The target is translation initiation factor IF-3.

Target sequence: MKGGKRTQKAADKNRINEQITGVDEVRLIGTDGEQAGVVSINEALDAAAEAGVDLVEMSPNAEPPVCRLMDYGKFLFEKSKEQKEQKKKQKQIQVKEVKFRPGTDEGDYQVKLRNLRRFLEGGDKTKVTIRFRGREMAHQELGIELLNRVKNDLEEISIVESFPRRAEGRQMIMVLAPNKK

Starting minibinder sequence: GYTEEENERMDELMDEIQELAKKSKTLKEFLKRYEKFRKKVPEAEELDKVRLQFFEESLEKRRRQ

Predicted starting complex, target first:
């Protein structure tokens, strides 16, 4: 058995060449789409070998099954490319994280706020995270004040989905979603 | 500001409090362990502000398991 493992869950793999078992005859389609009619499986395999391509079972449920001469590796490459493009067309909401410290200075704040604005305007949710170190944990009100500032600065383009009451695991996390367009 | 060593020490002390919380079944048990701990620690006044939060977090974690 060749090591072409069936770990994939997709049932879109075609039987090729010697994998086509239990079949006496097939309807053969050539490399250019010309129908060669119904031939024996051995004749189809010989035709594939002579042309230097694969015999690929396209319609296993037909009587007789329909097979085509093609470069199966190329076919799979093009199929994978099409599937990848279809997945890219699906809209997916991403969550972007921006981290602050309770003592974030004004310059750093403005840089991070600009990033948050860009993400929200791009349709992404944002996770605004404040990490506390050392004695900062005893002054969580500074984190709440910072999150309120971010919330107010972005209120025109965002909706607050989650606002923390206190740190959990030495972090505060506010979630902002983009406004509807 | 605090040095890196001061921040790391405080974080280590808070880690110890979280361990005490994990060992404690009840609030009463935790506070008893915490009182022994705080007597050895000059930072106790600051840690007092967060100790209950660490115990509550420990209970939440156990409830989810």
């Amino acid at each position: 058995m060749k090591g072409g493992k069936r770990t994939q869950k997709a049932a879109d793999k075609n039987r090729i060449n010697e994998q086509i078992t239990g079949v006496d005859e097939v309807r053969l389609i050539g490399t250019d789409g010309e129908q060669a009619g119904v031939v024996s499986i051995n004749e189809a395999l010989d035709a594939a070998a002579e042309a230097g391509v694969d015999l690929v079972e396209m319609s296993p449920n037909a009587e007789p099954p329909v097979c085509r001469l093609m470069d199966y590796g190329k076919f799979l490459f093009e199929k994978s490319k099409e599937q990848k493009e279809q997945k890219k067309k699906q809209k997916q909401i991403q969550v972007k994280e921006v981290k602050f410290r309770p003592g974030t200075d004004e310059g750093d704040y403005q840089v991070k706020l600009r990033n948050l604005r860009r993400f929200l305007e791009g349709g992404d949710k944002t996770k605004v995270t404040i990490r506390f170190r050392g004695r900062e944990m005893a002054h969580q009100e500074l984190g709440i004040e910072l999150l309120n500032r971010v919330k107010n600065d972005l209120e025109e383009i965002s909706i607050v989905e989650s606002f923390p009451r206190r740190a959990e695991g030495r972090q505060m996390i506010m979630v902002l979603a983009p406004n509807k367009k | 500001g605090y040095t890196e060593e001061e921040n790391e020490r405080m974080d280590e002390l808070m880690d110890e409090i979280q361990e005490l919380a994990k060992k404690s079944k009840t609030l009463k048990e935790f506070l008893k362990r915490y009182e022994k701990f705080r007597k050895k620690v000059p930072e106790a006044e600051e840690l007092d502000k967060v100790r209950l939060q660490f115990f509550e977090e420990s209970l939440e974690k156990r409830r989810r398991q």

All structures and binding effects here come from computation, not from measurement.

## Design 1

The binder takes three edits: Met10→Tyr, Glu43→Thr and Gln53→Arg. Met10, in helix 1, rests against the target's Gly134 and Arg135, and loop residue Glu43 grazes Arg135. Gln53, in helix 3, lies against the target's Arg166 and hydrogen-bonds to Gln140 and the Ala167 backbone.

Against IF-3, this variant is predicted to perform far worse than the starting design, which remains the running best. No reliable bound structure emerges. Placing an arginine beside the target's Arg166 may cause repulsion, though any of the edits could contribute.

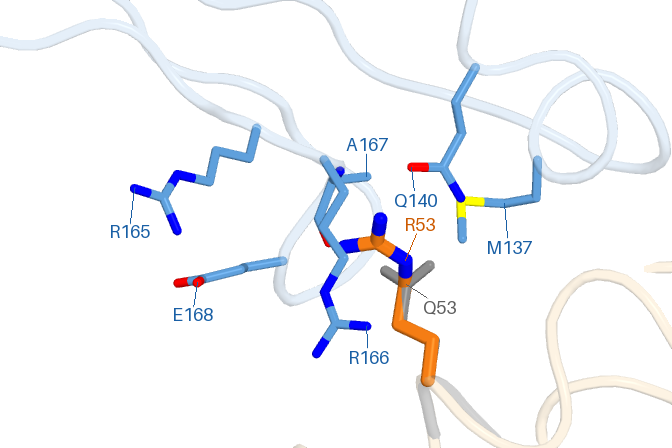
Gln53→Arg overlaid on the earlier pose near Gln140 and Arg166, with the old side chain gray, the new one orange and target residues blue. Throughout, dashed lines are the polar contacts of just the one model drawn; the description keeps to bonds found in a majority of the models.

## Design 2

Next come Tyr2→Val in the opening loop, and Asn7→Tyr and Gln18→Glu in helix 1. Tyr2 leans on the target's Arg135 and Asn7 on Arg133, while Gln18 hydrogen-bonds to Arg170.

The result is a tighter predicted binder, and it becomes the running best. Tyr7 keeps the Arg133 contact and adds hydrogen bonds to the target's Arg101 and Glu136, and Glu18 forms a salt bridge with Arg170. Longer reach and complementary charge plausibly outweigh the losses: Val2 makes no lasting contact, and the binder's Asp11 and Phe54 give up their Arg170 salt bridge and Met137 packing, respectively.

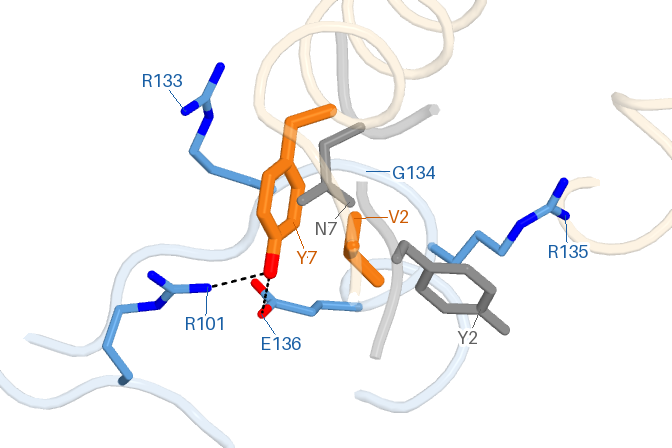
Asn7→Tyr and Tyr2→Val with target residues Arg101, Arg133, Arg135 and Glu136.

## Design 3

The edits are Met14→Glu and Asp15→Gln in helix 1, and Val50→Glu in helix 3. Met14 nestles against the target's Gly134, Met137 and Arg170, Asp15 pairs with Arg170, and Val50 touches Met137.

The set is computed to be strongly affinity-reducing, and its placement on the target is uncertain. Surrounding the target's greasy Met137 with charges is probably costly, as is removing a salt bridge.

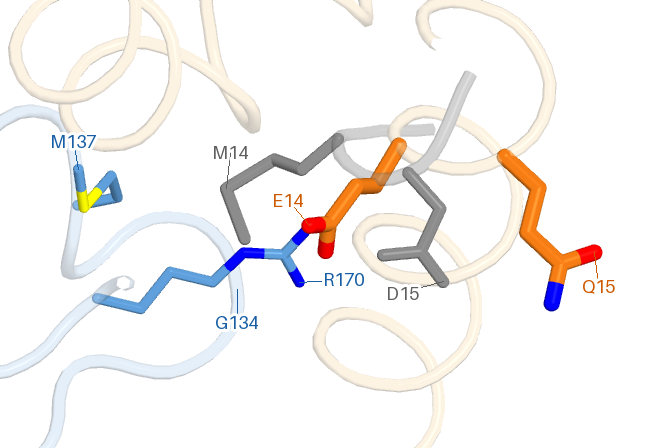
Met14→Glu and Asp15→Gln overlaid on the earlier pose, by the target's Met137 and Arg170.

## Design 4

This design pairs Tyr7→Asp with Glu56→Leu. Tyr7 engages the target's Arg101, Arg133 and Glu136, and Glu56, in helix 3, forms a salt bridge with Arg166.

The variant is expected to bind much more weakly than the running best. Asp7 pairs with Arg101 and touches Arg133 and Gly134, but the Glu136 bond is gone, and Leu56 lets go of Arg166. The new salt bridge apparently cannot repay those losses.

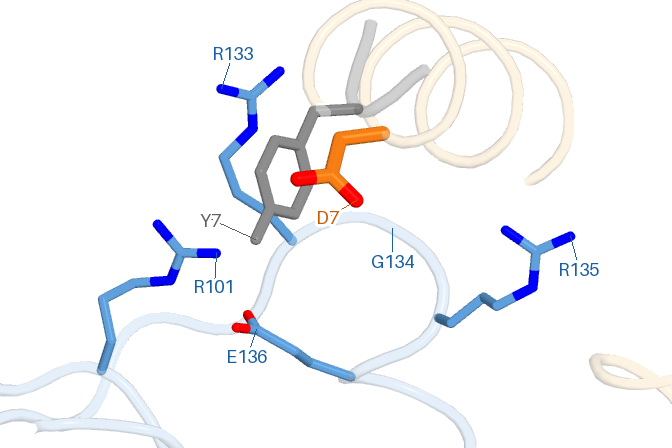
Tyr7→Asp with the target's Arg101, Arg133 and Glu136.

## Design 5

Tyr7→Leu and Met14→Ile both fall in helix 1. Tyr7 hydrogen-bonds to the target's Arg101 and Glu136, and Met14 sits against Gly134, Met137 and Arg170.

In the predictions, this variant fares far worse than the running best and has no dependable binding mode. Leucine cannot make tyrosine's side-chain hydrogen bonds, and branched isoleucine may fit less well than flexible methionine.

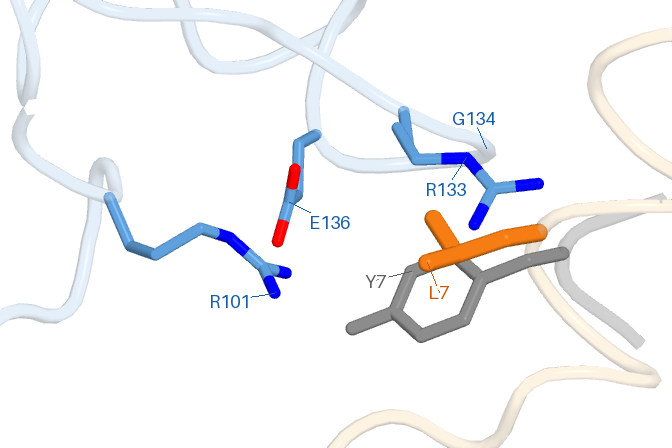
Tyr7→Leu overlaid on the earlier pose, near the target's Arg101, Arg133 and Glu136.

## Design 6

Here Tyr7→Asp comes with Glu18→Gln. The tyrosine reaches the target's Arg101, Arg133 and Glu136, and the glutamate pairs with Arg170.

The resulting binder is modelled as looser than the running best. Asp7 only rests against Arg133 and Gly134, and Gln18 holds Arg170 with a hydrogen bond. Elsewhere, the binder's Asp11 and Phe54 regain their earlier contacts while Met14 loses some packing. The drop is smaller than in design 4, which suggests that Glu56→Leu did harm of its own there.

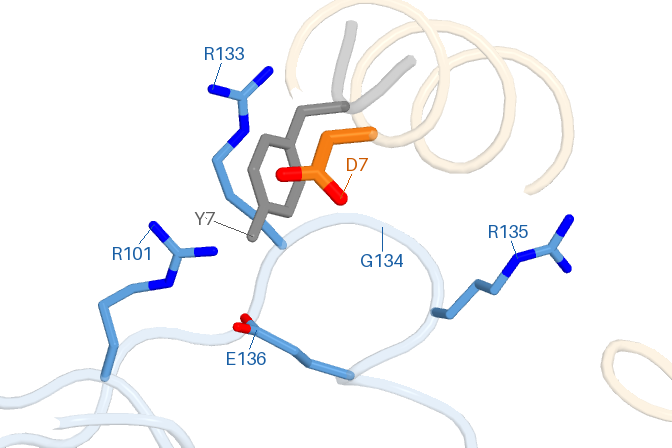
Tyr7→Asp beside the target's Arg101, Arg133 and Gly134.

## Design 7

The edits are Glu4→Tyr in helix 1, and Gln53→Tyr and Phe54→Ile in helix 3. Glu4 pairs with the target's Arg133, Gln53 bonds to Gln140 and Ala167, and Phe54 only brushes Met137.

Together they rate as sharply affinity-reducing in the prediction, with no trustworthy complex to inspect. Losing Glu4's charge could matter, and a bulky ring may not reproduce Gln53's hydrogen bonds.

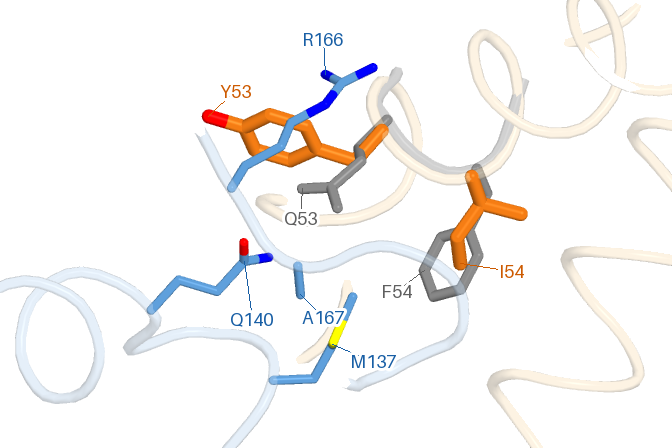
Gln53→Tyr and Phe54→Ile overlaid on the earlier pose, by the target's Met137, Gln140 and Arg166.

## Design 8

Lys49→Glu, Glu56→Gln and Glu57→Arg rearrange the charges on helix 3. Glu56 pairs with the target's Arg166, while Lys49 skims Ala138 and His139, and Glu57 skims Ala167 through Gly169.

We expect much weaker binding than the running best, and the binder's position is unresolved. A likely reason is that the helix loses acidic groups and gains an arginine near the target's positive Arg166.

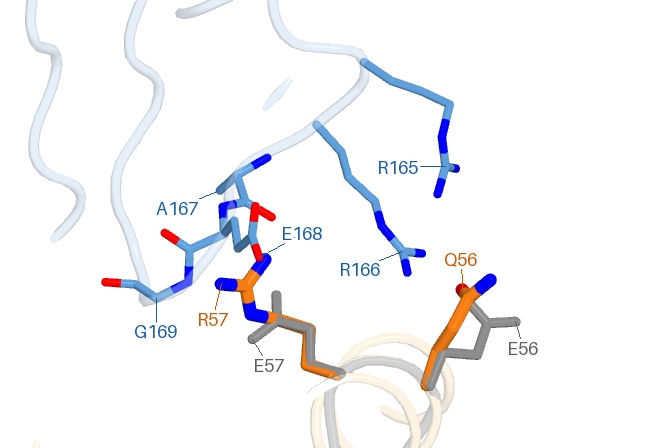
Glu57→Arg and Glu56→Gln overlaid on the earlier pose, along the target's Arg165 to Gly169.

## Design 9

This design combines Tyr7→Phe, Glu56→Gln and Glu60→Gln. Tyr7 bonds to the target's Arg101 and Glu136, Glu56 pairs with Arg166, and Glu60, in helix 3, sits near the similarly charged Glu168.

Its computed performance falls far below the running best, without a well-defined complex. Any relief of repulsion at position 60 seems outweighed by losing the tyrosine hydroxyl, the Glu56 charge, or both.

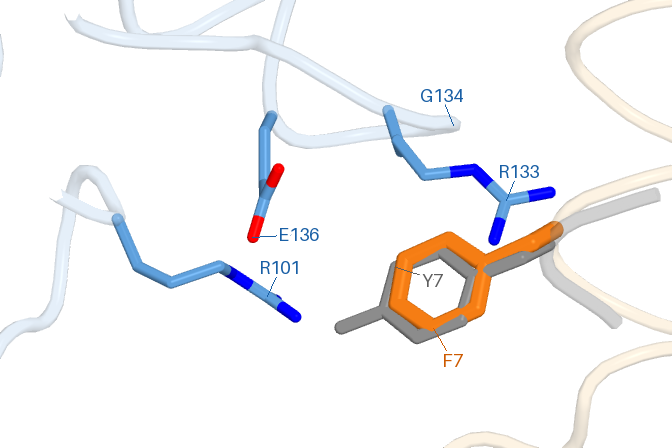
Tyr7→Phe with the target's Arg101, Arg133 and Glu136.

## Design 10

The edits are Glu8→Asn in helix 1 and Leu52→Ile in helix 3. Glu8 hardly reaches the target's Arg133, and Leu52 has no consistent contact.

This binder is predicted to hold IF-3 more tightly and becomes the running best. Asn8 hydrogen-bonds to Arg133, while Ile52 stays off the interface. The binder's Phe54 also settles against the target's Met137, and Glu57 against Glu168. The new hydrogen bond is the simplest explanation, though Ile52 might adjust how helix 3 sits.

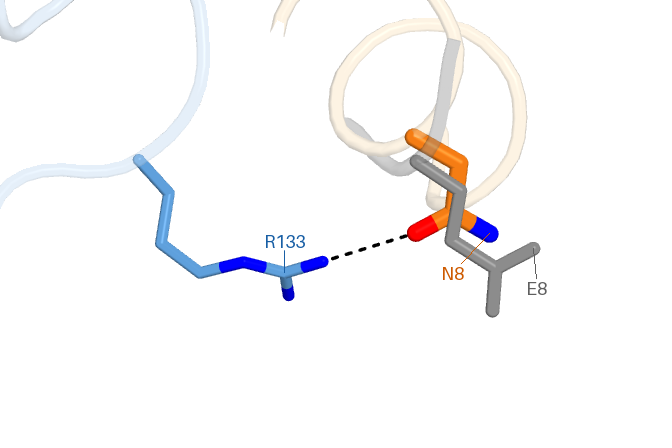
Glu8→Asn beside the target's Arg133.

## Design 11

Glu46→Ser and Phe54→His both alter helix 3. Glu46 lies along the target's Arg135 and forms a salt bridge with it, and Phe54 presses on Met137.

The pair is modelled as strongly affinity-reducing and yields no convincing bound arrangement. Serine is probably too short, and lacks the charge, to hold Arg135, and histidine offers methionine a more polar partner.

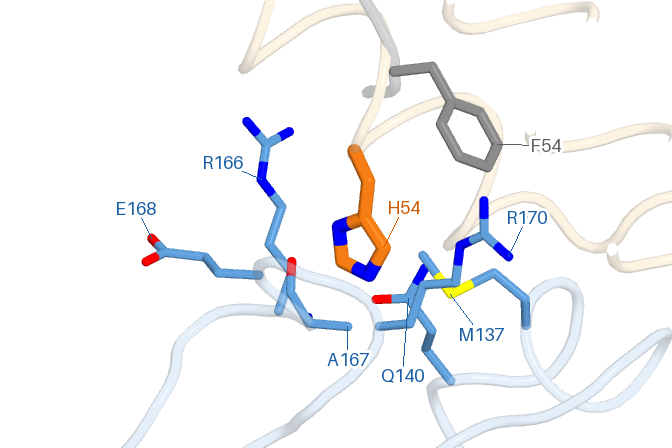
Phe54→His overlaid on the earlier pose, near the target's Met137, Gln140 and Arg170.

## Design 12

Met14→Ile is joined by Glu35→Lys in helix 2 and Val41→His in a loop. Only Met14 steadily touches the target, at Gly134, Met137 and Arg170.

The variant is expected to show far weaker binding than the running best. Ile14 keeps the same partners, but the binder's Tyr7 loses its bond to Arg101, and Phe54 and Glu57 lose their packing. Isoleucine may shift the fit, although indirect effects from the other edits remain possible.

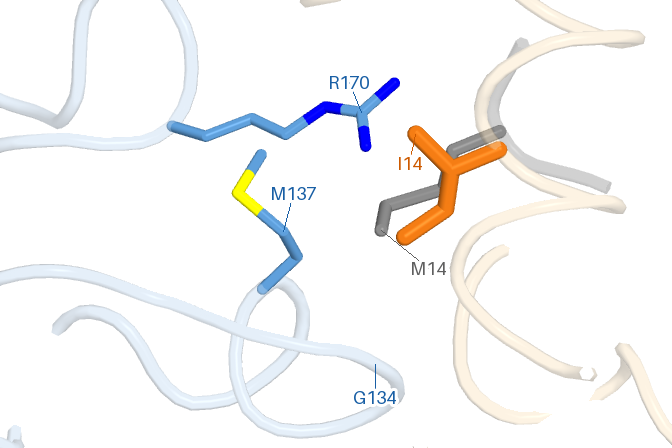
Met14→Ile with the target's Gly134, Met137 and Arg170.

## Design 13

Next are Asp11→Gln, Glu43→Gln and Gln53→Trp. Asp11, in helix 1, pairs with the target's Arg133 and bonds to the Gly134 backbone. Glu43 grazes the target's Arg135, and Gln53 contacts Gln140, Arg166 and Ala167.

This variant is predicted to do much worse than the running best, with no clear docking position. Neutralizing Asp11 removes a salt bridge, and tryptophan may be too large for Gln53's site.

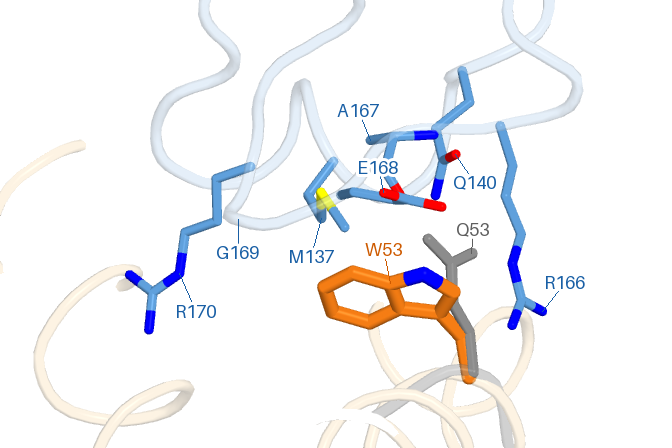
Gln53→Trp overlaid on the earlier pose, by the target's Gln140, Arg166 and Ala167.

## Design 14

The edits are Tyr7→Leu, Asn8→Glu and Ile52→Leu. Tyr7 bonds to the target's Arg101 and Glu136 and Asn8 to Arg133, while Ile52 has no regular partner.

The outcome is a far looser predicted binder that cannot be placed reliably. Because the last two edits undo design 10, this is simply design 2 with leucine at position 7. Design 2 has a defined interface, so the tyrosine itself appears important, probably for its hydrogen bonds.

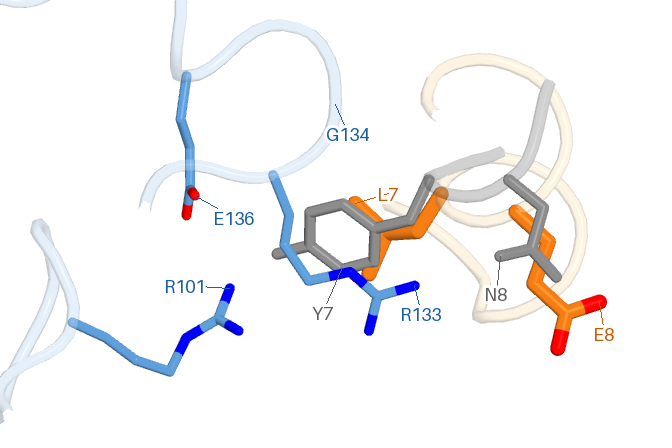
Tyr7→Leu and Asn8→Glu with the target's Arg101, Arg133 and Glu136.

## Design 15

Thr3→Ser and Val41→His fall in loops, and Lys36→Glu in helix 2. None of the old residues stays in contact with the target.

The set is computed to be affinity-enhancing and becomes the running best. The new residues also stay off the target, yet the binder's Glu6 gains a salt bridge to Arg135, the Glu43 backbone bonds to that same target arginine, and Glu46 bonds to the target's His139. Phe54 slips off Met137.

Direct contacts do not explain the gain, which might reflect a subtle change in shape or a more negative charge. Val41→His is tolerated here, making it a less likely culprit in design 12.

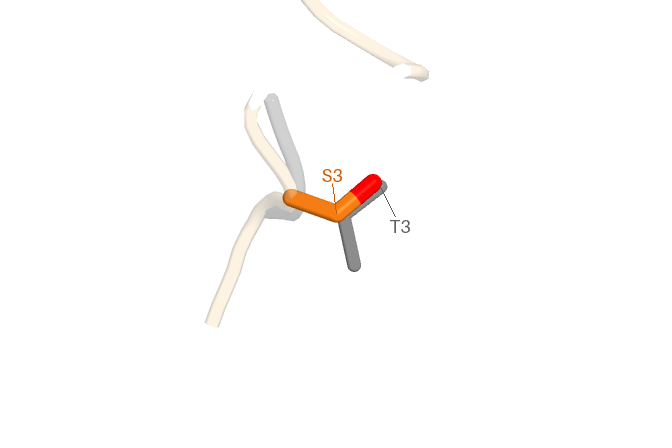
Thr3→Ser, with no target residue near enough to draw.

## Design 16

This design carries Asp11→Leu, Glu46→Asp and Lys49→Leu. Asp11 engages the target's Arg133, Gly134 and Arg170, Glu46 holds Arg135 and His139, and Lys49 now bonds to the Ala138 backbone.

Much weaker binding than the running best is expected, and the bound geometry is unclear. Leucine side chains cannot supply those polar contacts, and aspartate at position 46 may keep the charge but lack the reach.

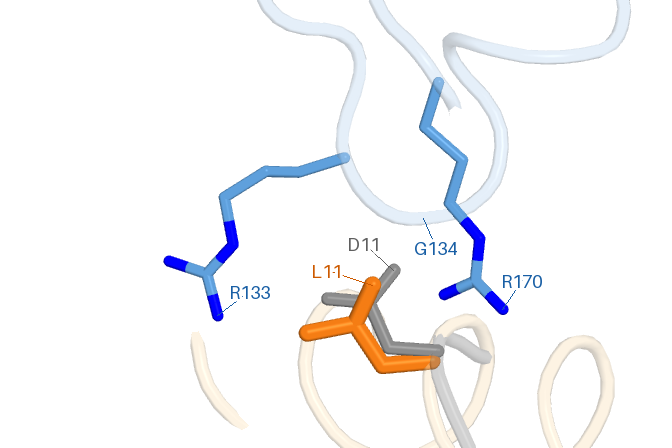
Asp11→Leu overlaid on the earlier pose, by the target's Arg133, Gly134 and Arg170.

## Design 17

Glu6→His, Tyr7→Arg and Asp11→Glu all lie in helix 1. Glu6 pairs with the target's Arg135, Tyr7 bonds to Arg101 and Glu136, and Asp11 contacts Arg133, Gly134 and Arg170.

Against IF-3, the variant's predicted performance is far worse than the running best, and no credible complex forms. Arg7 would bring positive charge close to the target's Arg101 and Arg133, His6 gives up a salt bridge, and Glu11 may be too long. Their effects cannot be separated.

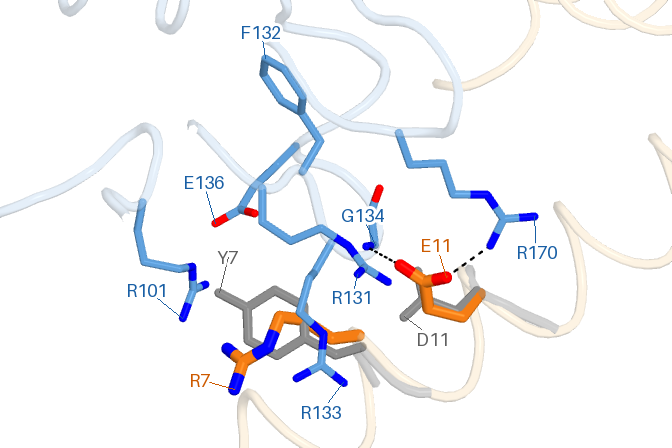
Asp11→Glu and Tyr7→Arg with the target's Arg101, Arg133, Glu136 and Arg170.

## What IF-3 wants from a binder

The overall best is design 15, which has a confidently modelled interface and is predicted to bind far better than the start. It carries Tyr2→Val, Thr3→Ser, Asn7→Tyr, Glu8→Asn, Gln18→Glu, Lys36→Glu, Val41→His and Leu52→Ile.

Final sequence: GVSEEEYNRMDELMDEIEELAKKSKTLKEFLKRYEEFRKKHPEAEELDKVRIQFFEESLEKRRRQ

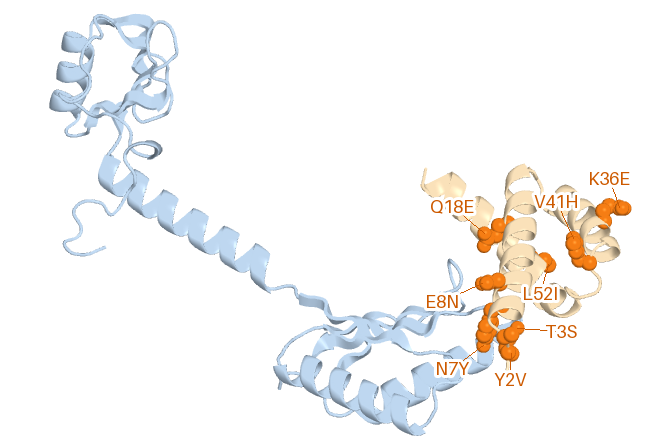
The final complex, with the target pale blue, the binder pale orange and side chains that differ from the start as orange spheres.

The predictions favor an acidic face on helices 1 and 3 to meet this arginine-rich site. The binder's Glu4 and Asp11 pair with the target's Arg133, Glu6 and Glu46 with Arg135, Asp15 and Glu18 with Arg170, and Glu56 with Arg166.

They also favor well-placed hydrogen bonders on the binder: tyrosine at position 7, the best-supported choice, along with asparagine at 8 and glutamine at 53. Methionines at 10 and 14 supply nonpolar packing around the target's Gly134 and Met137.

Because the edits come in groups, most single-position lessons are inferences. Still, the predictions argue against replacing the binder's Tyr7, neutralizing its paired acids, putting arginine or large rings at position 53, or putting charged or branched residues at 14.